# Designing a minibinder for an Acinetobacter alginate export domain

A lone lysine stands out at this site, the only charged side chain in a largely hydrophobic patch. It belongs to our target, an alginate export domain-containing protein from Acinetobacter guillouiae.

The target: MGGSYWYSDLENNSNGQTGHRHAWNVFGRLNYQKANLTLTAGQNRSDTKSLNATDYTTVGSFESKYLVANKSNYYVANIDYHINDFYRDYDITPYYNYTVFDKNKSGFATSTRQILGAHMDIKQFSLAAEYIVGKNDVFIGGDANSLAKGDASGQSKLLNLLFIYSF

The 80-residue starting binder: QRILIININITDEPIEPPNDELDDPLAAAALSFLLSIVFYLLSLFADEDKDIKARVIVIDEDDDDVDVRVYDFYYKFEKR

Modelled complex:
Amino acid sequence: MGGSYWYSDLENNSNGQTGHRHAWNVFGRLNYQKANLTLTAGQNRSDTKSLNATDYTTVGSFESKYLVANKSNYYVANIDYHINDFYRDYDITPYYNYTVFDKNKSGFATSTRQILGAHMDIKQFSLAAEYIVGKNDVFIGGDANSLAKGDASGQSKLLNLLFIYSF
Amino acid sequence: QRILIININITDEPIEPPNDELDDPLAAAALSFLLSIVFYLLSLFADEDKDIKARVIVIDEDDDDVDVRVYDFYYKFEKR
């Protein structure tokens, strides 16, 4: 069992008031032989202290801005399985991850992400391949509104390849 | 110490590249070999057009600091 908590202040430039942002999660991990199941649940809250407050907050830097719902619950289920000696002495870990981002506002579409992937370490190399299906996910075919209101349109698919080398 | 990270995202959704991109010949060269393999595999197995975003991250650590450089590259694969 584990958990995390973080807190930050938000400045409201229109009236000088200080708003707040809170986030927390808890998680549990079940290990059985070479299989691992991880379940996570968490919550985000933003309060801007403004009479003209919207139901979302802008997040990100100058070049990568997007909107996030002020109130959300999120849930993650991850299962992985470790396979020893898949090729010679190298191990491989297939995994599946399912994430739901539920926005606590009527009319806001739910965001989801599903990942089917595998990871392998080979000496100084780290390799992963992931097939990702996202809905209302700004990082998987979405737009600036995906993590706020979103829409009811279809899913987007992405093949992600990762290669890491240390020297 | 140096770390080279290459991340390749392949999707059938359109990707809009930014108007002003930084380019680095070394990062482009390191990526080009992996992309030739990716394009070959797409030519064999892809069933539709794909947009590709590749990110190369170079992390250099020396005695006093850590330097991180990020380069983005955008490509299109068109099925015939």
């Amino acid at each position: 069992m584990g958990g995390s908590y973080w807190y930050s202040d938000l400045e409201n430039n229109s009236n000088g008031q200080t708003g707040h942002r809170h986030a927390w999660n808890v998680f549990g991990r079940l290990n059985y032989q070479k299989a691992n199941l991880t379940l996570t649940a968490g919550q985000n809250r933003s309060d801007t202290k403004s009479l003209n407050a919207t139901d979302y907050t802008t997040v990100g830097s100058f070049e990568s801005k997007y909107l996030v719902a002020n109130k959300s619950n999120y849930y993650v289920a991850n299962i992985d399985y470790h396979i020893n000696d898949f090729y010679r002495d190298y191990d491989i870990t297939p995994y599946y991850n399912y994430t739901v981002f539920d926005k606590n506002k009527s009319g806001f579409a739910t965001s989801t992400r599903q990942i089917l992937g595998a990871h392998m370490d080979i000496k100084q190399f780290s390799l992963a391949a992931e097939y990702i299906v996202g809905k209302n996910d700004v990082f998987i075919g979405g737009d600036a509104n995906s993590l706020a209101k979103g829409d009811a349109s279809g899913q987007s698919k992405l093949l992600n390849l990762l290669f890491i080398y240390s020297f | 110490q140096r770390i080279l990270i290459i991340n390749i995202n392949i999707t059938d959704e359109p990707i809009e590249p930014p108007n002003d991109e930084l380019d680095d010949p070394l990062a482009a060269a390191a990526l080009s070999f992996l992309l030739s393999i990716v394009f070959y595999l797409l030519s064999l197995f892809a069933d539709e057009d794909k947009d590709i975003k590749a990110r190369v991250i170079v992390i250099d650590e020396d005695d006093d600091d850590v330097d991180v450089r990020v380069y983005d590259f955008y490509y299109k694969f068109e099925k015939r």

All structures and outcomes here come from a model, and experiments might tell a different story.

The binder's first strand pairs with the target's last, making backbone hydrogen bonds from K157 to F167. Residues numbered above 100 are the target's, and the rest are the binder's. Each variant is built on the incumbent, the best design so far, and compared with it.

## The binder's loop and supporting strands

E13, in the loop after the first strand, touches and hydrogen-bonds to S156. A54, in the second strand, has no steady target contact. True or false: with E13Y and A54V, the binder no longer holds the target as well as the starting design?

Prediction: false, it binds better. Y13 rests against I140, G141 and S156, and neighboring D12 gains contact with S156, while V54 stays off the target. The ring's wider reach is the likely benefit, though the mutations are not tested separately. Both carry forward.

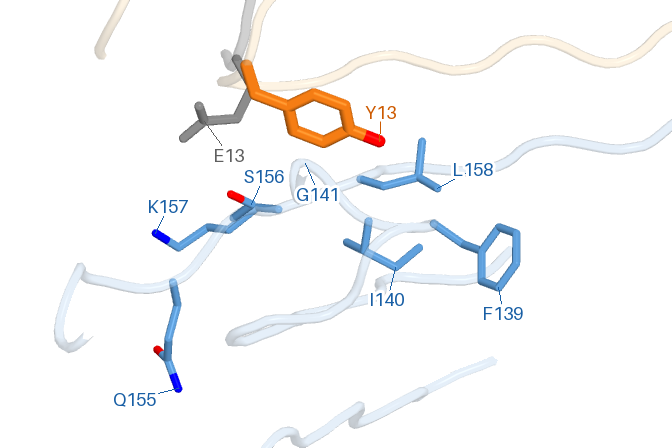
E13Y near target I140, G141 and S156, with the old side chain gray, the new one orange and target residues blue. Throughout, dashed lines are the polar contacts of just the one model drawn; only those that persist from model to model count as bonds in the text.

V68, in the third strand, makes no lasting contact with the target. Is V68I a stronger or weaker binder than the incumbent?

Prediction: neither, it is about on par. Isoleucine also stays clear of the target, and the incumbent stands.

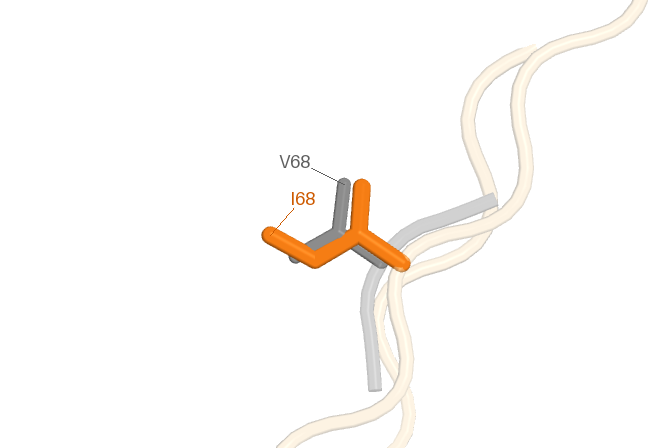
V68I, with no target residue close enough to draw.

D12 touches S156 and K157, hydrogen-bonds to the K157 backbone and forms a salt bridge with its side chain. Does D12R make the binder stick better?

Prediction: no, binding gets worse. R12 has no steady contact, and Y13 loses I140. A positive charge beside the target's lysine probably unsettles the loop.

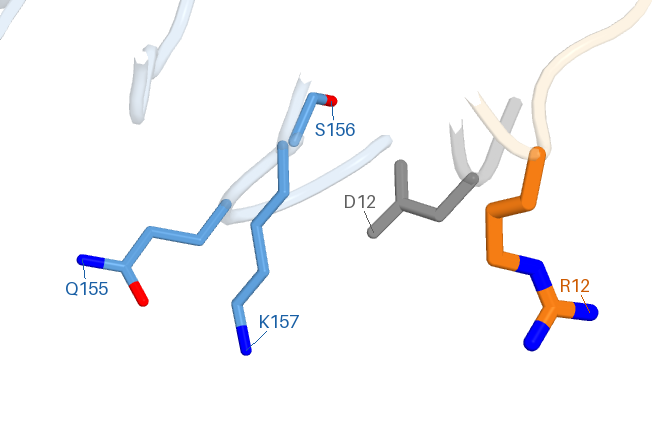
D12R beside target Q155, S156 and K157.

## Along the paired strands

I10 lies against L159 and shares backbone hydrogen bonds with it. True or false: I10K weakens binding?

Prediction: true, and by a wide margin. The model can no longer place the binder with confidence. A charged side chain likely suits this greasy spot poorly.

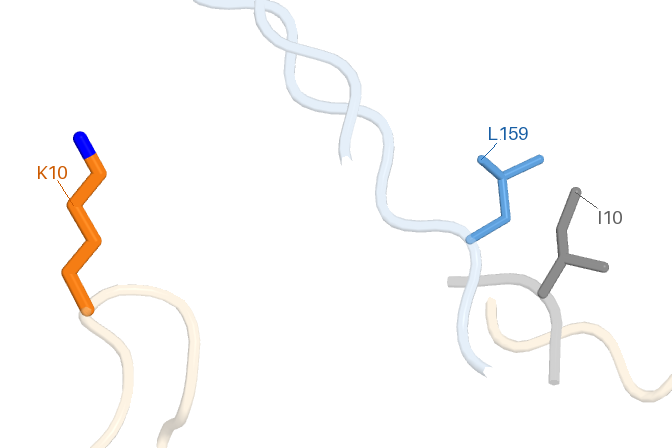
I10K near target L159, laid onto the earlier design's pose.

R2 rests on F167 and pairs with its backbone, while L4 pairs with the backbone of Y165. Is the variant with R2F and L4P stronger or weaker?

Prediction: much weaker, with no reliable docked structure. Proline lacks the backbone NH used in strand pairing, which makes L4P the natural suspect, but R2F may contribute.

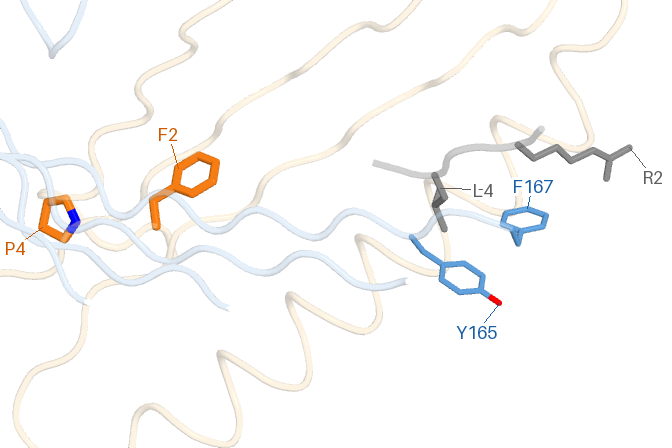
R2F and L4P near target Y165 and F167, laid onto the earlier design's pose.

T11 ends the first strand against L158, and D12 holds K157. Do T11I and D12Y together improve binding?

Prediction: no, they make it worse. I11 only grazes L158. Y12 touches K157 and L158 but lacks the aspartate's hydrogen bonds and salt bridge. As with D12R, losing that polar grip may be the cost, although T11I clouds the comparison.

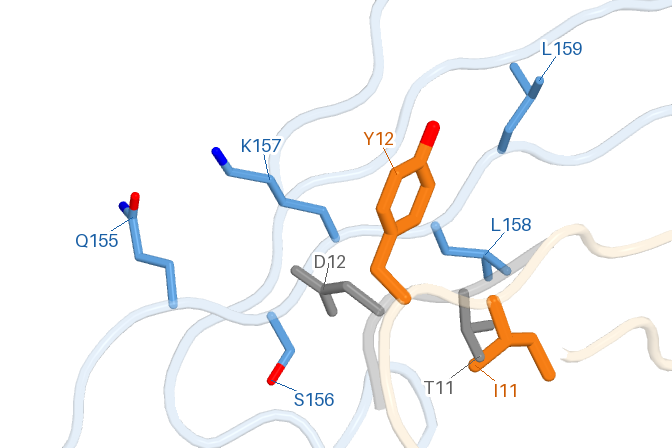
T11I and D12Y near target S156, K157, L158 and L159.

R2 pairs with and leans on F167, and I6 does the same with F163. True or false: R2K with I6S loosens the binder's hold?

Prediction: true, severely, and the binder's position becomes uncertain. Lysine keeps arginine's charge, whereas serine gives up a hydrophobic, strand-favoring side chain, so I6S seems the likelier cause.

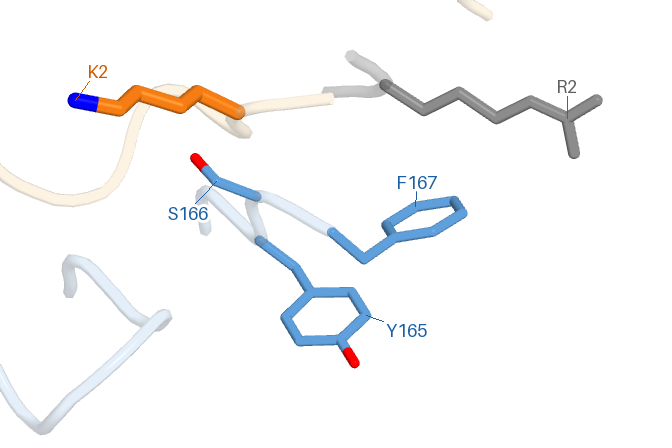
R2K near target Y165, S166 and F167, laid onto the earlier design's pose.

I3 just brushes I164, Y165 and S166, while I6 sits against F163. Is the variant with I3F and I6N stronger or weaker?

Prediction: far weaker, without a trustworthy binding mode. A polar residue at position 6 again accompanies a large loss, suggesting that F163 needs a nonpolar partner. Neither variant isolates that change, however.

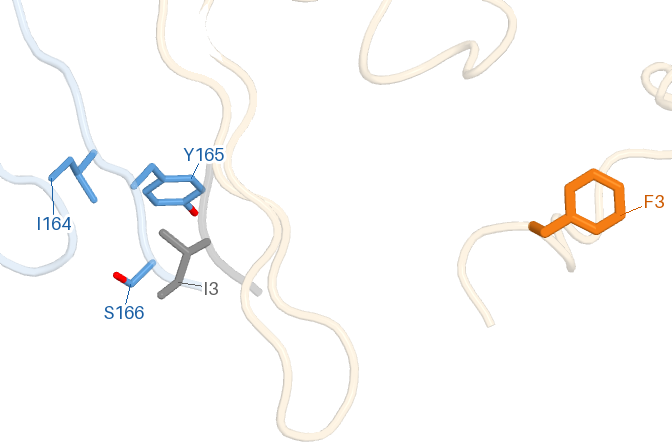
I3F near target I164, Y165 and S166, laid onto the earlier design's pose.

I5 nestles against I164. Does I5E help the binder stick?

Prediction: no, binding is much worse, and the model finds no convincing placement. Glutamate probably pays heavily for bringing a charge up against hydrophobic L162 and I164.

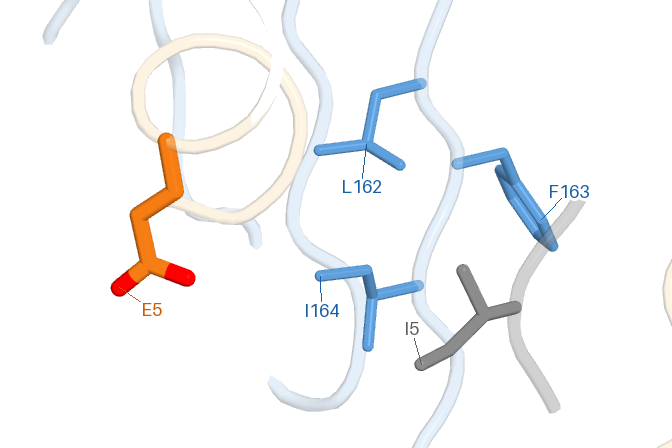
I5E near target L162, F163 and I164, laid onto the earlier design's pose.

## The third strand and the rim of the site

F77, in the binder's third strand, has no stable contact with the target. True or false: F77Y reduces binding?

Prediction: false, binding improves. Y77 does not engage the target either. Elsewhere, helix residues L26 and L34 gain contact with F167 and F163, while N7 and I8 stop resting against L162 and L161. Those helix contacts also appear in weaker variants, so they do not explain the gain alone. F77Y joins the incumbent.

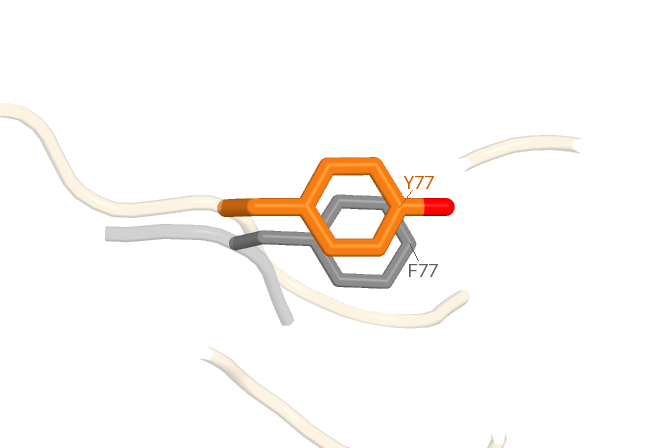
F77Y, with no target residue within drawing range.

I6 meets F163, and Y13 covers I140, G141 and S156. Is the variant with I6V and Y13W stronger or weaker?

Prediction: neither, it roughly matches the incumbent, which stays. V6 preserves the F163 contacts, and W13 adds L158, though T11 loses L158 and D12 loses its salt bridge. Both mutations conserve side-chain character, which may be why the pair is tolerated.

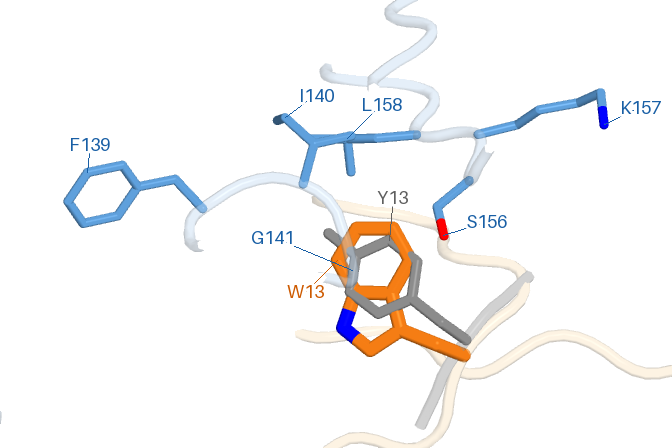
Y13W near target I140, G141, S156 and L158.

I10 meets L159 through both backbone and side chain. Does I10L tighten binding?

Prediction: no, it weakens it. Leucine keeps both kinds of contact, but the D12 salt bridge disappears. Isoleucine branches right next to the backbone, which favors strands and may matter here.

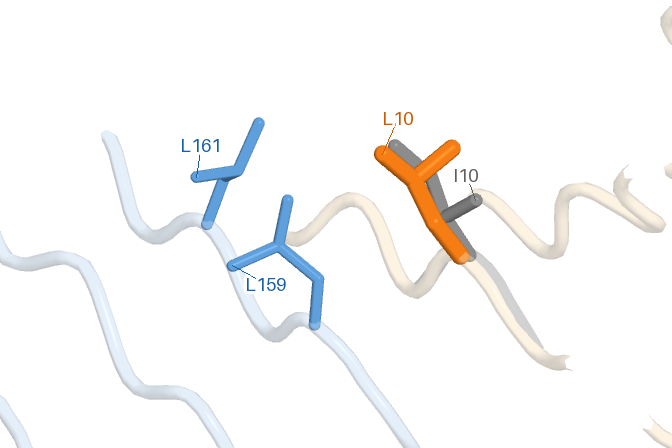
I10L beside target L159 and L161.

Y13 spans the target's loop at I140 and G141 and its strand at S156. True or false: Y13H binds less well than the incumbent?

Prediction: true. H13 makes only glancing contact with G141 and K157, and both T11 and D12 lose contacts. The smaller, more polar ring seems unable to cover the same patch.

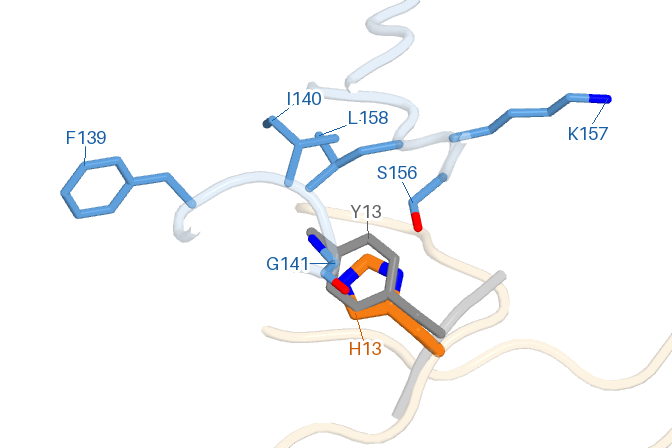
Y13H near target I140, G141, S156 and K157.

Y13A removes the ring from that patch altogether. Is this variant stronger or weaker?

Prediction: weaker. A13 has no steady contact, and D12 loses its hydrogen bonds to the K157 backbone. The tyrosine apparently helps seat its neighbor as well as itself.

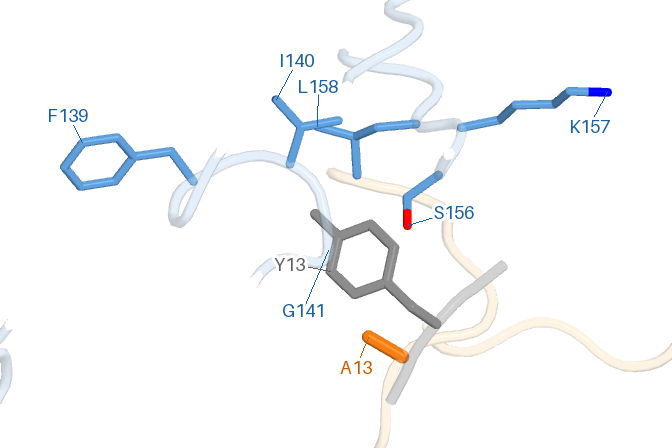
Y13A near target I140, G141 and S156.

Y13F drops just the hydroxyl from the same ring, while L34Y replaces a helix residue that touches F163. Does the pair improve binding?

Prediction: no, binding declines. F13 keeps the tyrosine's partners and adds L158, but Y34 loses F163. That points toward L34Y, without ruling out a role for the missing hydroxyl.

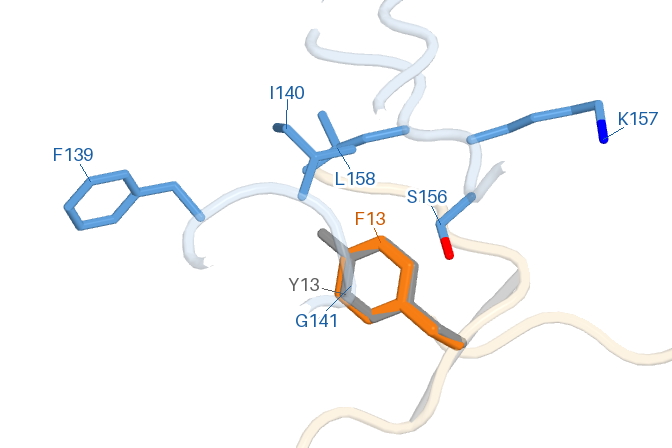
Y13F near target I140, G141, S156 and L158.

## The first strand and the loop beyond it

Position 10 holds the isoleucine that pairs with L159. True or false: I10W costs binding strength?

Prediction: true, and the cost is large. W10 retains the L159 contacts, while D12 loses its salt bridge, so the contacts hardly explain a drop this size. With lysine and leucine also faring worse, the position seems to need isoleucine's shape as well as its hydrophobicity.

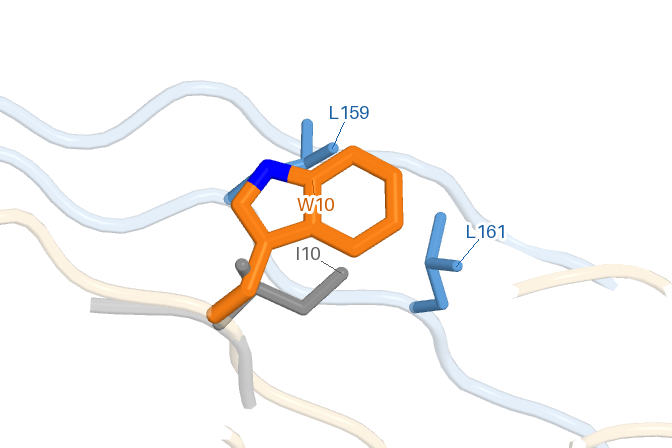
I10W beside target L159 and L161.

P18 sits farther along the binder's loop, with no steady target contact. Is P18K stronger or weaker?

Prediction: stronger. K18 makes no lasting contact either, so the interface offers no explanation. Replacing a rigid proline in this acidic loop might help indirectly. P18K carries forward.

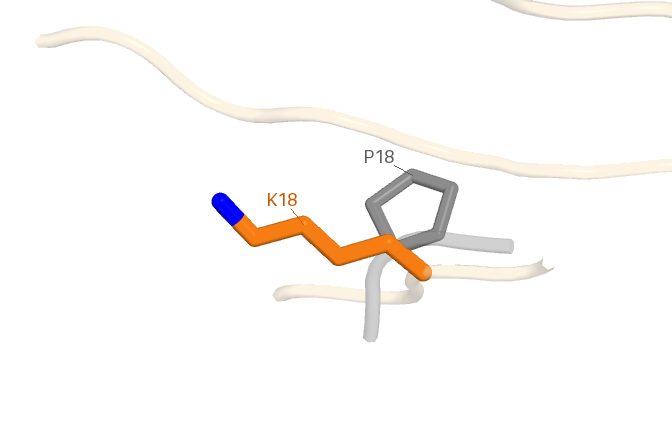
P18K, with no target residue near enough to show.

N9, in the first strand, lies against L158. Does N9Q make the binder stick better?

Prediction: no, binding stays roughly where it was. The longer glutamine keeps L158 and adds a hydrogen bond to N160, perhaps gaining little over bonding with water. The incumbent stands.

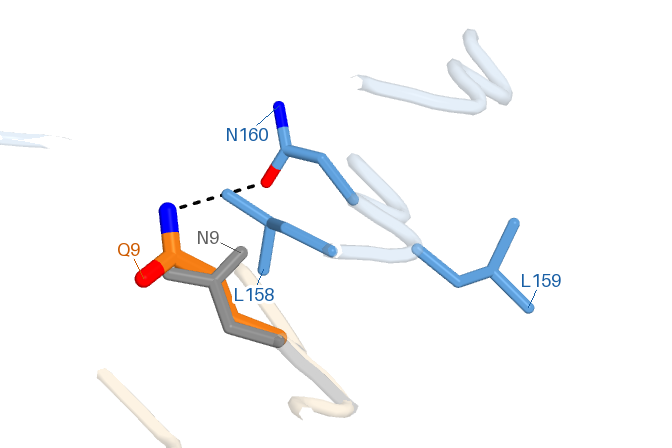
N9Q near target L158, L159 and N160.

## What this target wants

The best design carries E13Y, A54V, F77Y and P18K: QRILIININITDYPIEPKNDELDDPLAAAALSFLLSIVFYLLSLFADEDKDIKVRVIVIDEDDDDVDVRVYDFYYKYEKR

Its modelled interface is confident, and it is predicted to bind far better than the starting design.

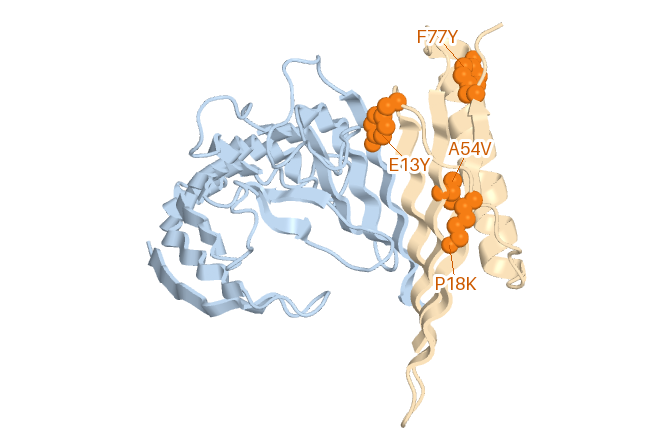
The final complex, with the target pale blue, the binder pale orange and side chains changed from the start as orange spheres.

The predictions favor an unbroken strand pairing through binder positions 2, 4, 6, 8 and 10. It needs hydrophobic, strand-friendly side chains: isoleucine at 5 against I164, isoleucine or perhaps valine at 6 against F163, and isoleucine at 10 against L159. Helix leucines 26 and 34 add cover over F167 and F163.

In the loop, they favor a large aromatic at 13, with tyrosine best supported, to reach I140 and G141. Aspartate is preferred at 12 beside K157, although the final model keeps its backbone hydrogen bonds without the salt bridge. Y77 and K18 are worth keeping for their predicted gains, despite making no steady contact.

The same predictions argue against charges at 5 or 10, extra bulk at 10, arginine at 12 and smaller residues at 13. On the evidence of paired mutations, also avoid proline in the pairing strand, polar residues at 6 and tyrosine at 12 or 34.